Client: The target is the phosphocarrier protein HPr from Xenorhabdus: MIEYSVVVTAPSGLHTRPSAQLCNLAKTYNGTIEIISGDKSANLKSMFKIISMGIKSGMEVTIRVEGENEEEMAQSVVELIRNIKE

The starting nanobody, numbered sequentially along the chain, is: QLQLQESGPGLVKPSETLSLTCTVSGGSISGNFGLWSWIRQPPGKGLEWIGHILYPGYTIYNPSLENRVTISVDTSKNQFSLKLSSVTAADTAVYYCARLRINRNGERSYAYRGQGTLVTVSS

Predicted starting complex, target first:
């Protein structure tokens, strides 16, 4: 199990389209991926649950990954979050 | 151990498309969820990232280049490629392919990269 933290730079936070990008990437992974913000967490494979976390621009989130190639997957998710433009 | 090697033309005419290929050995592009990157260093300047690709085809591009750049992967050859369209003299640089690593503090590292190839844009 590995955790990486990242600040959300998407101007509108993790709304519909950023959440869809993350979900689509996460669904390619056979292991477990979670996004954590404060006391809330969501399965990154569930777009609706990500949106309902209410993550805003400037918030720091933690990506938790467990499985094969967990470090690589965590790094890829973090880089995607850092580069979302919407 | 992982090795990356750039190949492609060293001279490209203005307004044409720069096209490079990176051959990866000692590791597989498919199935490891890594970020495979193109970066460049213009003469006398620092490294500039161009973009990343994650198998099976997710791409992340530098906003300053995104309208001109395409990165693709060929898993059967274990290669990934860069196309940069409508080049000018400003695109003259040493181009590297790399395996991107992200430190726990979010810093990008391109330590795993090829030797680089100079591409000159000139008529």
């Amino acid at each position: 199990m590995i955790e990486y933290s990242v600040v959300v730079t998407a101007p509108s936070g993790l709304h519909t389209r950023p959440s869809a990008q993350l979900c689509n990437l996460a669904k390619t992974y056979n292991g477990t991926i979670e996004i954590i913000s404060g006391d809330k967490s969501a399965n990154l494979k569930s777009m609706f649950k990500i949106i309902s976390m209410g993550i805003k621009s400037g918030m720091e989130v933690t990506i938790r990954v467990e499985g094969e190639n967990e470090e690589e997957m965590a790094q890829s998710v973090v880089e995607l979050i850092r580069n979302i433009k919407e | 151990q992982l090795q990356l090697q750039e190949s492609g033309p060293g001279l490209v005419k203005p307004s044409e498309t720069l096209s490079l290929t990176c051959t990866v050995s000692g590791g597989s592009i498919s199935g490891n969820f890594g970020l495979w990157s193109w970066i460049r260093q213009p003469p006398g300047k620092g490294l500039e990232w161009i973009g990343h690709i994650l198998y099976p085809g997710y791409t992340i591009y530098n906003p300053s280049l995104e309208n001109r750049v395409t990165i693709s992967v060929d898993t059967s050859k274990n290669q990934f490629s860069l196309k940069l369209s409508s080049v000018t003299a400003a695109d003259t640089a040493v181009y590297y392919c790399a395996r991107l690593r992200i430190n726990r503090n979010g810093e990008r590292s391109y330590a795993y990269r090829g030797q680089g190839t100079l591409v000159t844009v000139s008529s």

Consultant: Every structure and outcome here is a computed prediction, plausible but not confirmed by measurement.

Client: The first mutant is G34A, in the binder's CDR1, where the glycine only grazes the target's E72 and S76. What happens?

Consultant: Predicted affinity rises, and this mutant becomes the reference, the design that further mutations build on and are compared with. The alanine still only grazes those residues, but the neighbouring binder residue F33 now packs against target E72. Alanine is less flexible than glycine, so it may steady the loop.

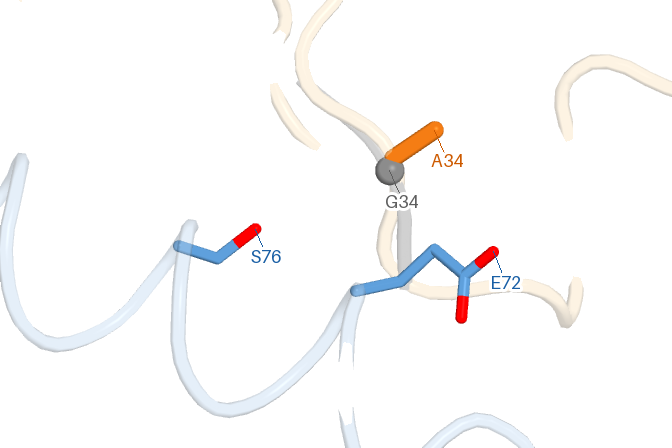
G34A is shown with the old side chain in gray, the new one in orange, and target residues E72 and S76 in blue. Here and below, any dashes link polar atoms that lie close in one sampled model; the discussion ignores those that don't recur across predictions.

Client: What about F33L with L35I? Binder F33 rests on the target's T28, Y29, E72 and M73, with a backbone hydrogen bond to S76, while binder L35 lies against target S76 and E79.

Consultant: Predicted binding is about the same, so the reference stays. L33 meets target N69 and E72, and I35 meets Q75. Binder R99 loses its salt bridge to target E72, while binder W49 gains packing on target N83, and binder L54 on S76 and E79. The gains may offset the losses.

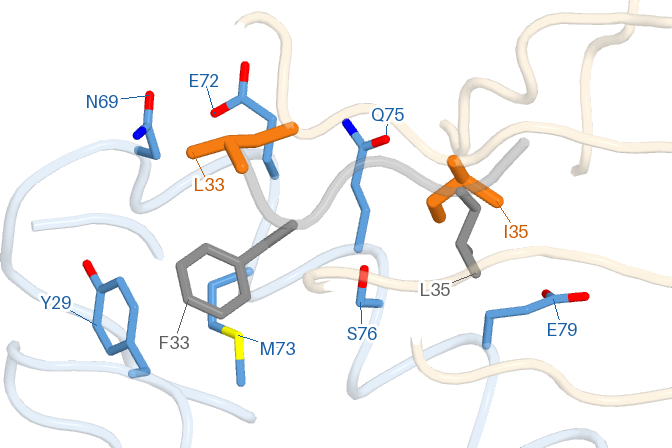
F33L and L35I are shown with target residues Y29, N69, E72, M73, Q75, S76 and E79.

Client: And N32L? This CDR1 asparagine just brushes the target's N69 and E72.

Consultant: It is expected to reduce affinity sharply. Leucine brushes the same residues, and binder L54 gains contact with target S76. However, binder F33 leaves target E72, and binder I102 and R104 both lose their hold on target Y4. A hydrophobic side chain may sit poorly beside this polar patch and shift the whole binder.

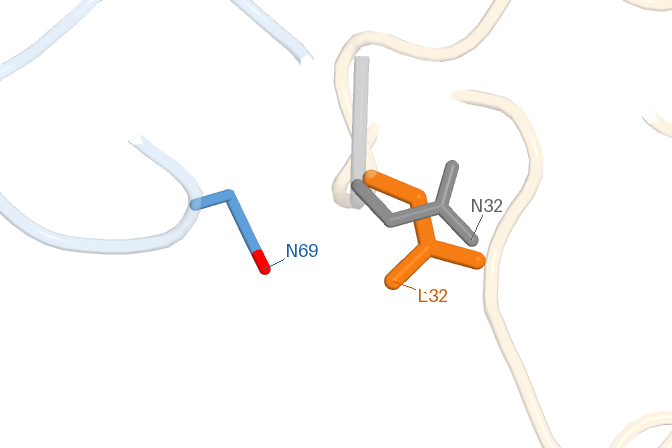
N32L appears beside target residue N69.

Client: How do G31L and F33R fare together? The glycine has only a glancing contact with target N69, while the phenylalanine covers target T28, Y29, E72 and M73.

Consultant: They come out far behind in the prediction, with no reliable placement of the binder. Trading an aromatic ring for a charge beside the target's tyrosine and methionine could be costly, as could losing glycine's flexibility, but the effects cannot be separated.

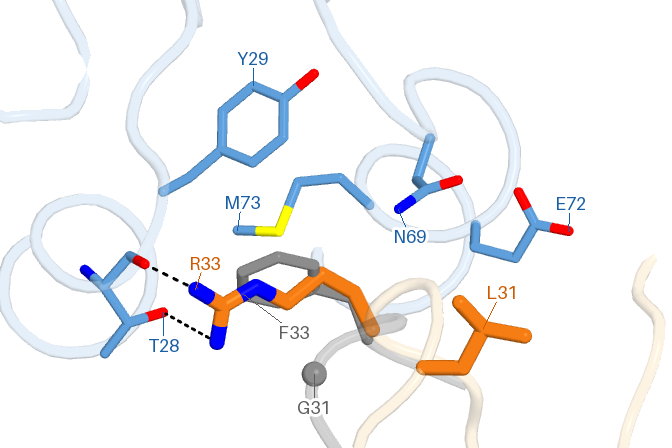
G31L and F33R are drawn with target residues T28, Y29, N69, E72 and M73.

Client: In CDR2, what about H52S with Y58W? The histidine packs against target E79 and hydrogen bonds to it, and the tyrosine leans on target L25.

Consultant: Predicted affinity holds roughly level, and neither mutation is kept. S52 makes no lasting contact, whereas W58 spreads over the target's N24, L25 and L80, and binder I60 gives up its own contact with L80. The larger ring may compensate for the histidine, or both positions may simply be tolerant.

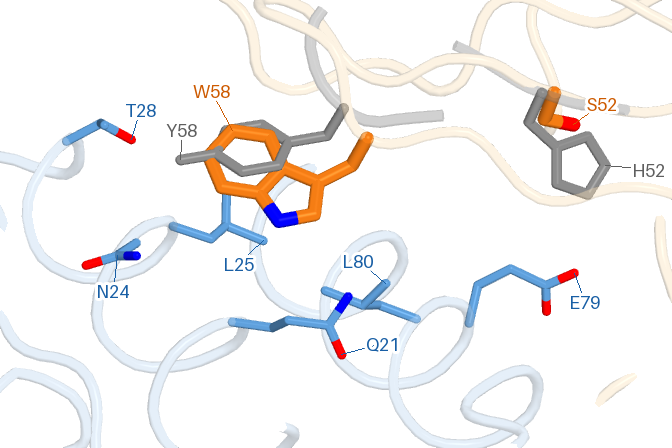
H52S and Y58W are shown with target residues Q21, N24, L25, T28, E79 and L80.

Client: L54G is also in CDR2, at a leucine that sits against target L25. What does it do?

Consultant: Predicted affinity falls. Glycine has no steady contact with the target, and binder H52 loses its hydrogen bond to target E79. The binder's Y55 and P56 settle on target T28, but that apparently does not replace the hydrophobic contact between the leucines.

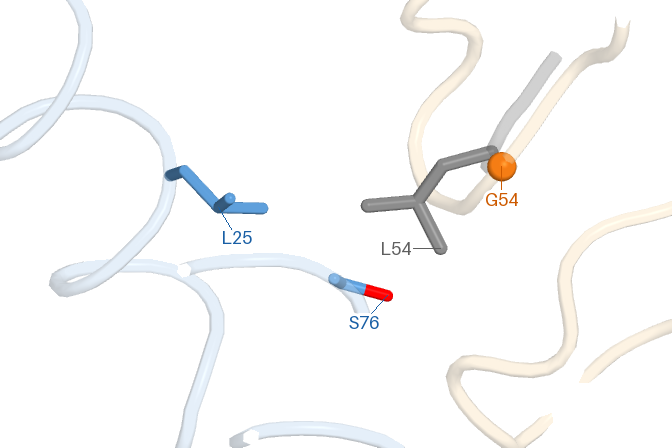
L54G appears with target residues L25 and S76.

Client: In CDR3, binder R104 lies across I2 and Y4 on a target strand. How does R104L compare?

Consultant: It scores below the reference. Leucine keeps the contact with Y4 but no longer reaches I2. Arginine's long side chain can serve as a packing surface, so reach may matter more here than added hydrophobicity.

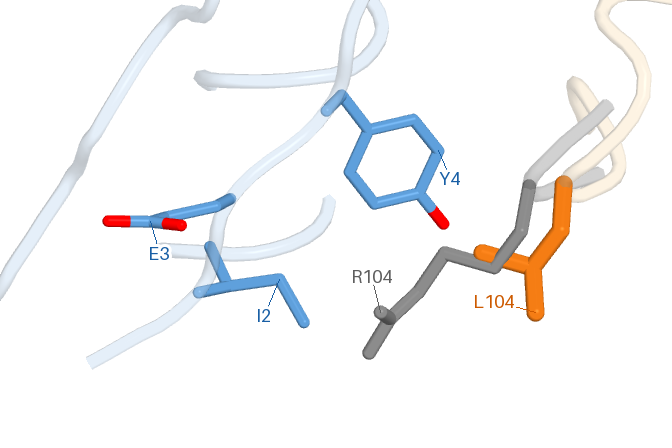
R104L is drawn with target residues I2, E3 and Y4.

Client: What of Y58H with R101S? The tyrosine touches target L25, and the CDR3 arginine forms a salt bridge with target E71.

Consultant: Predicted binding is essentially unchanged, and the reference stands. H58 has no persistent contact, and S101 only skims target Q75. Both original interactions vanish at little apparent cost, which suggests that neither is central.

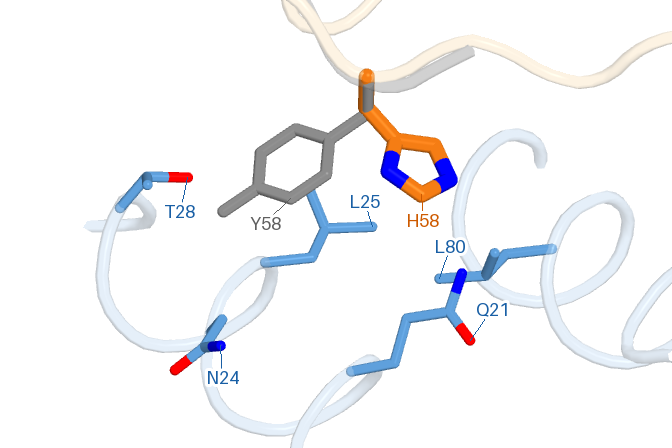
Y58H is shown with target residues Q21, N24, L25, T28 and L80.

Client: Suppose F33L is paired with A34V. The phenylalanine lies on target T28, Y29, E72 and M73, and the alanine lightly touches target E72 and S76.

Consultant: Predicted affinity falls steeply, and no dependable bound structure emerges. Since F33L is tolerated alongside L35I, suspicion falls on the branched valine, which may crowd the loop against the target helix. No mutant tests A34V alone, though.

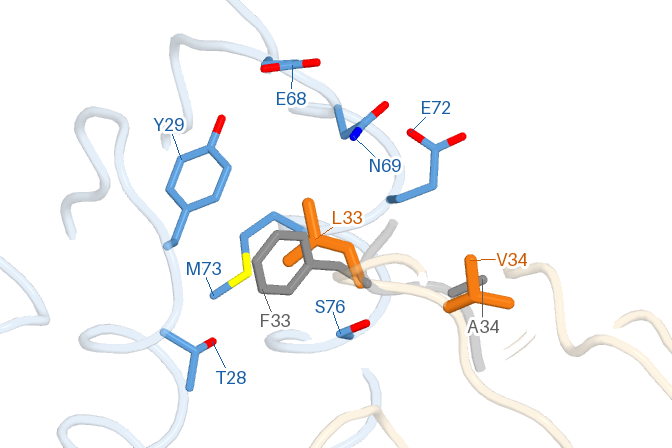
F33L and A34V appear with target residues T28, Y29, E68, N69, E72, M73 and S76.

Client: What does I102N do? This CDR3 isoleucine packs against target Q75 and E79 and has backbone hydrogen bonds to Y4 and Q75.

Consultant: Predicted binding is greatly reduced. Asparagine keeps the packing and backbone bond at Q75 but loses E79 and Y4. The position probably suits a nonpolar side chain that can lie along the carbon stretches of the target's glutamine and glutamate.

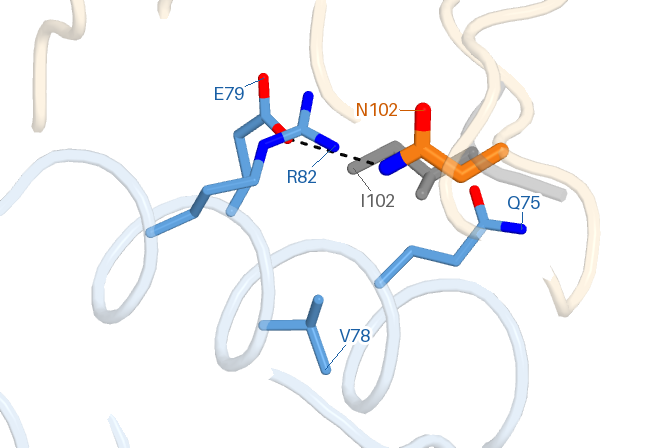
I102N is drawn with target residues Q75, V78, E79 and R82.

Client: Back in CDR1, how about N32S with L35R? The asparagine sits at the fringe of target N69 and E72, and the leucine presses on target S76 and E79.

Consultant: This mutant scores far below the reference, and its position on the target is too uncertain to read contacts from. Arginine might seem a good partner for E79, but it may be too long and polar for the leucine's space. This pair alone cannot show which mutation is responsible.

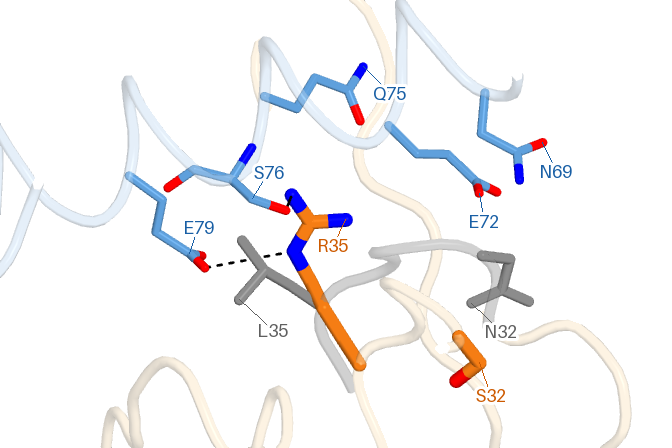
N32S and L35R are shown with target residues N69, E72, Q75, S76 and E79.

Client: And L35D alone, replacing that same leucine against target S76 and E79?

Consultant: It is expected to reduce affinity severely, again without a trustworthy bound structure. Aspartate removes hydrophobic surface and would put a negative charge near E79. With isoleucine tolerated in one mutant and both charged replacements faring badly, binder position 35 appears to need an aliphatic side chain.

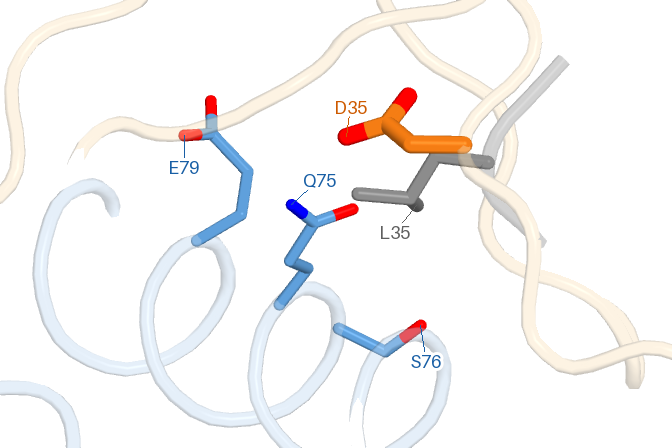
L35D appears with target residues Q75, S76 and E79.

Client: What about N32S alone, at the asparagine that brushes target N69 and E72?

Consultant: It comes out ahead in the prediction and joins G34A in the reference. Serine touches those residues just as lightly. Binder L54 gains packing on target S76, while binder F33 leaves target E72 and binder H52 leaves target E79. These contacts do not explain the gain, although a small polar residue may suit the loop. The result also points to L35R as the problem in the earlier pair.

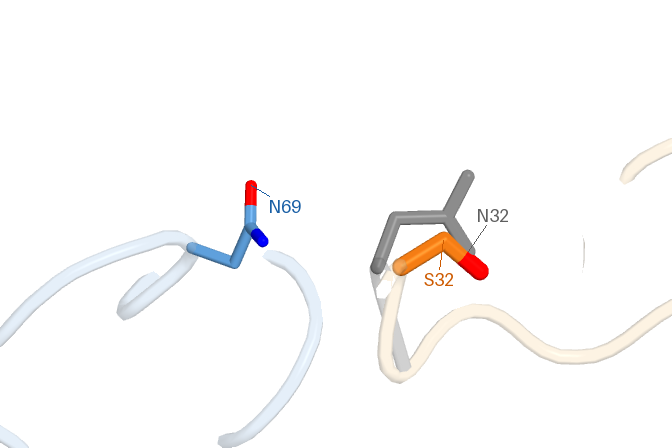
N32S is drawn beside target residue N69.

Client: How does I102V with A111D fare? In CDR3, the isoleucine lies against target Q75 and E79, with a backbone bond to Q75, and the alanine has no regular contact.

Consultant: Predicted binding is reduced. V102 retains only the backbone bond, and D111 finds no partner. Binder F33 and H52 regain some packing, but binder I60 and L100 come off target E79, and binder R99 loses its salt bridge to target E72. An added negative charge may be unwelcome near this acidic helix, though either mutation could contribute.

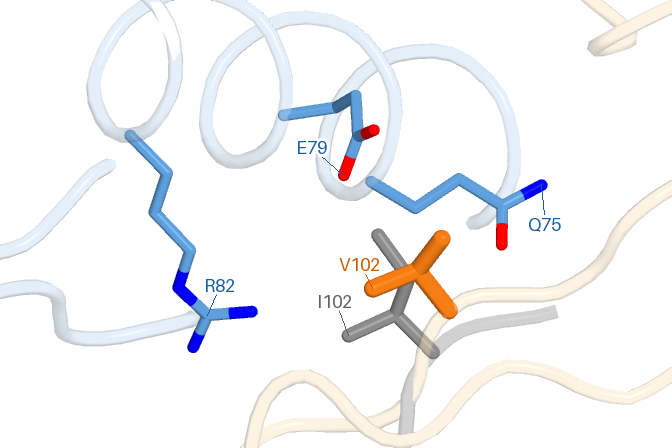
I102V is shown with target residues Q75, E79 and R82.

Client: And L100I, at the CDR3 leucine that rests on target E79?

Consultant: That mutant comes out far behind in the prediction. Isoleucine merely grazes target Q75. Binder F33 and H52 recover contacts, but binder G31 loses a backbone hydrogen bond to target N69, and binder L35 and L54 lose their packing on target S76 and L25, respectively. Branching closer to the backbone may alter how CDR3 sits and so disturb the other loops.

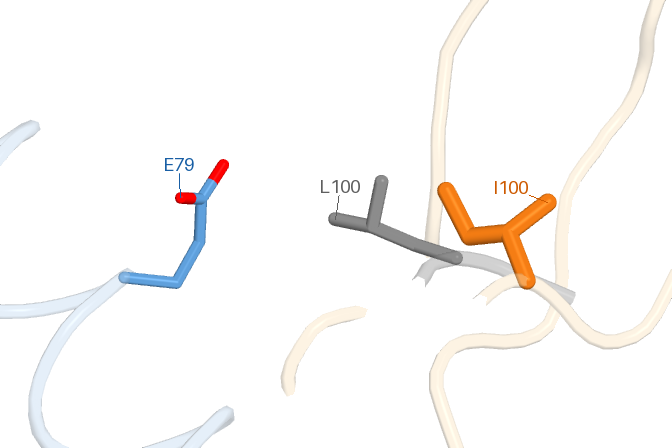
L100I appears beside target residue E79.

Client: What happens when I102V comes with N103T? The isoleucine contacts target Q75 and E79 as before, and the asparagine just reaches target Y4.

Consultant: The pair is expected to enhance affinity, and both mutations enter the reference. V102 keeps the packing and backbone bond at Q75, and T103 remains at the edge of Y4. Binder L100 comes off target E79 and binder G106 loses its backbone bond to target R82, but binder R108 is no longer close to R82's like charge. Less repulsion may help. The contrast with the A111D pair shows that valine's partner matters, without isolating either mutation here.

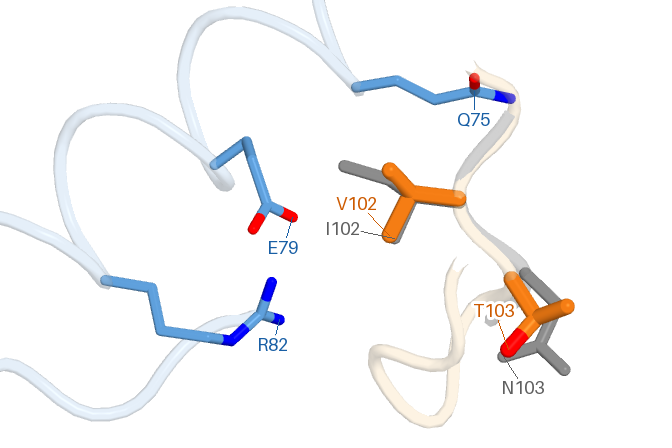
I102V and N103T are drawn with target residues Q75, E79 and R82.

Client: What about G31R with S32K in CDR1? The glycine makes a backbone hydrogen bond to target N69, and the serine skims target N69 and E72.

Consultant: Predicted affinity drops by a wide margin. R31 forms a salt bridge with E72 in place of the bond to N69, and K32 remains peripheral. Despite new contacts from binder F33, W49 and H52, the binder's A34, L54 and Y58 lose their packing on target E72, L25 and L80, respectively. This stretch of loop probably needs small residues more than complementary charge.

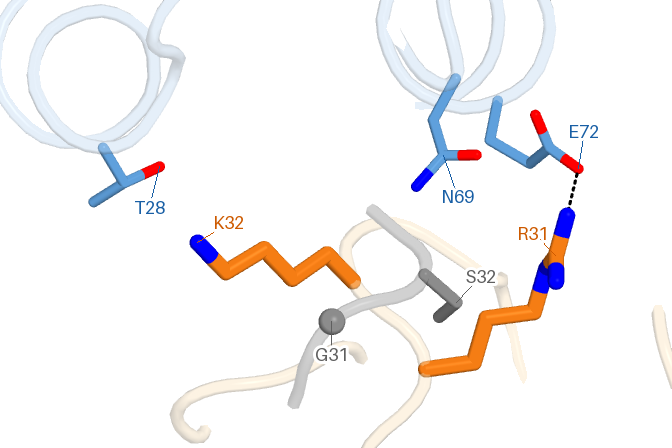
G31R and S32K are shown with target residues T28, N69 and E72.

Client: How does R99Y compare? That CDR3 arginine forms a salt bridge with target E72.

Consultant: It scores far below the reference. Tyrosine offers E72 a hydrogen bond instead. Binder F33 and H52 gain contacts, while binder A34 and Y58 lose packing on target E72 and L80. A rigid, neutral ring is probably a poor substitute for a flexible, positive side chain beside this glutamate.

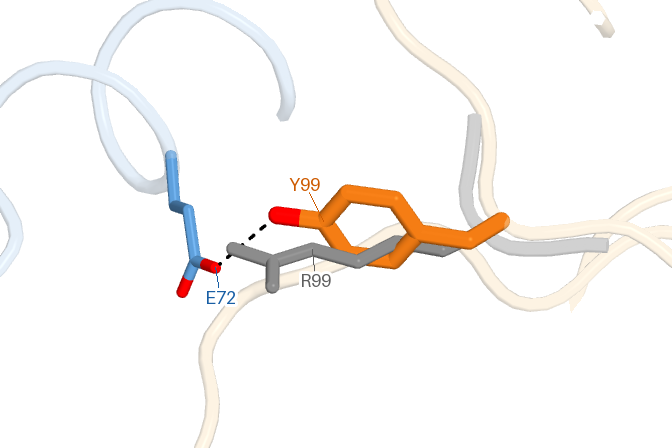
R99Y appears beside target residue E72.

Client: Which design is best overall?

Consultant: The one carrying N32S, G34A, I102V and N103T. Its predicted binding is greatly improved over the start, and its interface is modelled with confidence. Its sequence is: QLQLQESGPGLVKPSETLSLTCTVSGGSISGSFALWSWIRQPPGKGLEWIGHILYPGYTIYNPSLENRVTISVDTSKNQFSLKLSSVTAADTAVYYCARLRVTRNGERSYAYRGQGTLVTVSS

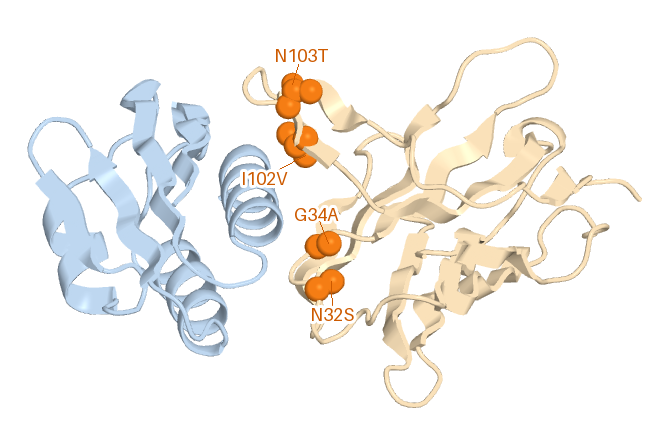
The final complex is shown with the target in pale blue, the binder in pale orange, and the side chains that differ from the start as orange spheres.

Client: So what does this target want from a binder?

Consultant: The predictions favor hydrophobic packing along the target helix bearing E72, Q75, S76 and E79, flanked by positive charges. In CDR1, aromatic F33 covers target T28, Y29 and M73, and aliphatic L35 lies on target S76 and E79. Small residues suit the binder positions around them: glycine at 31, serine at 32 and alanine at 34.

In CDR2, L54 supplies nonpolar contact with target L25 and S76, and I60 with target E79, L80 and N83. In CDR3, the predictions favor leucine at 100, a branched nonpolar residue at 102, best as valine beside T103, and a long arginine at 104 against target Y4. Binder R99 and R108 pair with target E72 and E79, and the binder's framework E66 with target K85. Binder positions 52, 58 and 101 look more forgiving.

On the binder, the predictions argue against charge at 35, bulky residues at 31, 32 or 34, glycine at 54, tyrosine at 99, isoleucine at 100 and a polar side chain at 102, though the evidence against bulk at 31 and 34 comes only from paired mutations.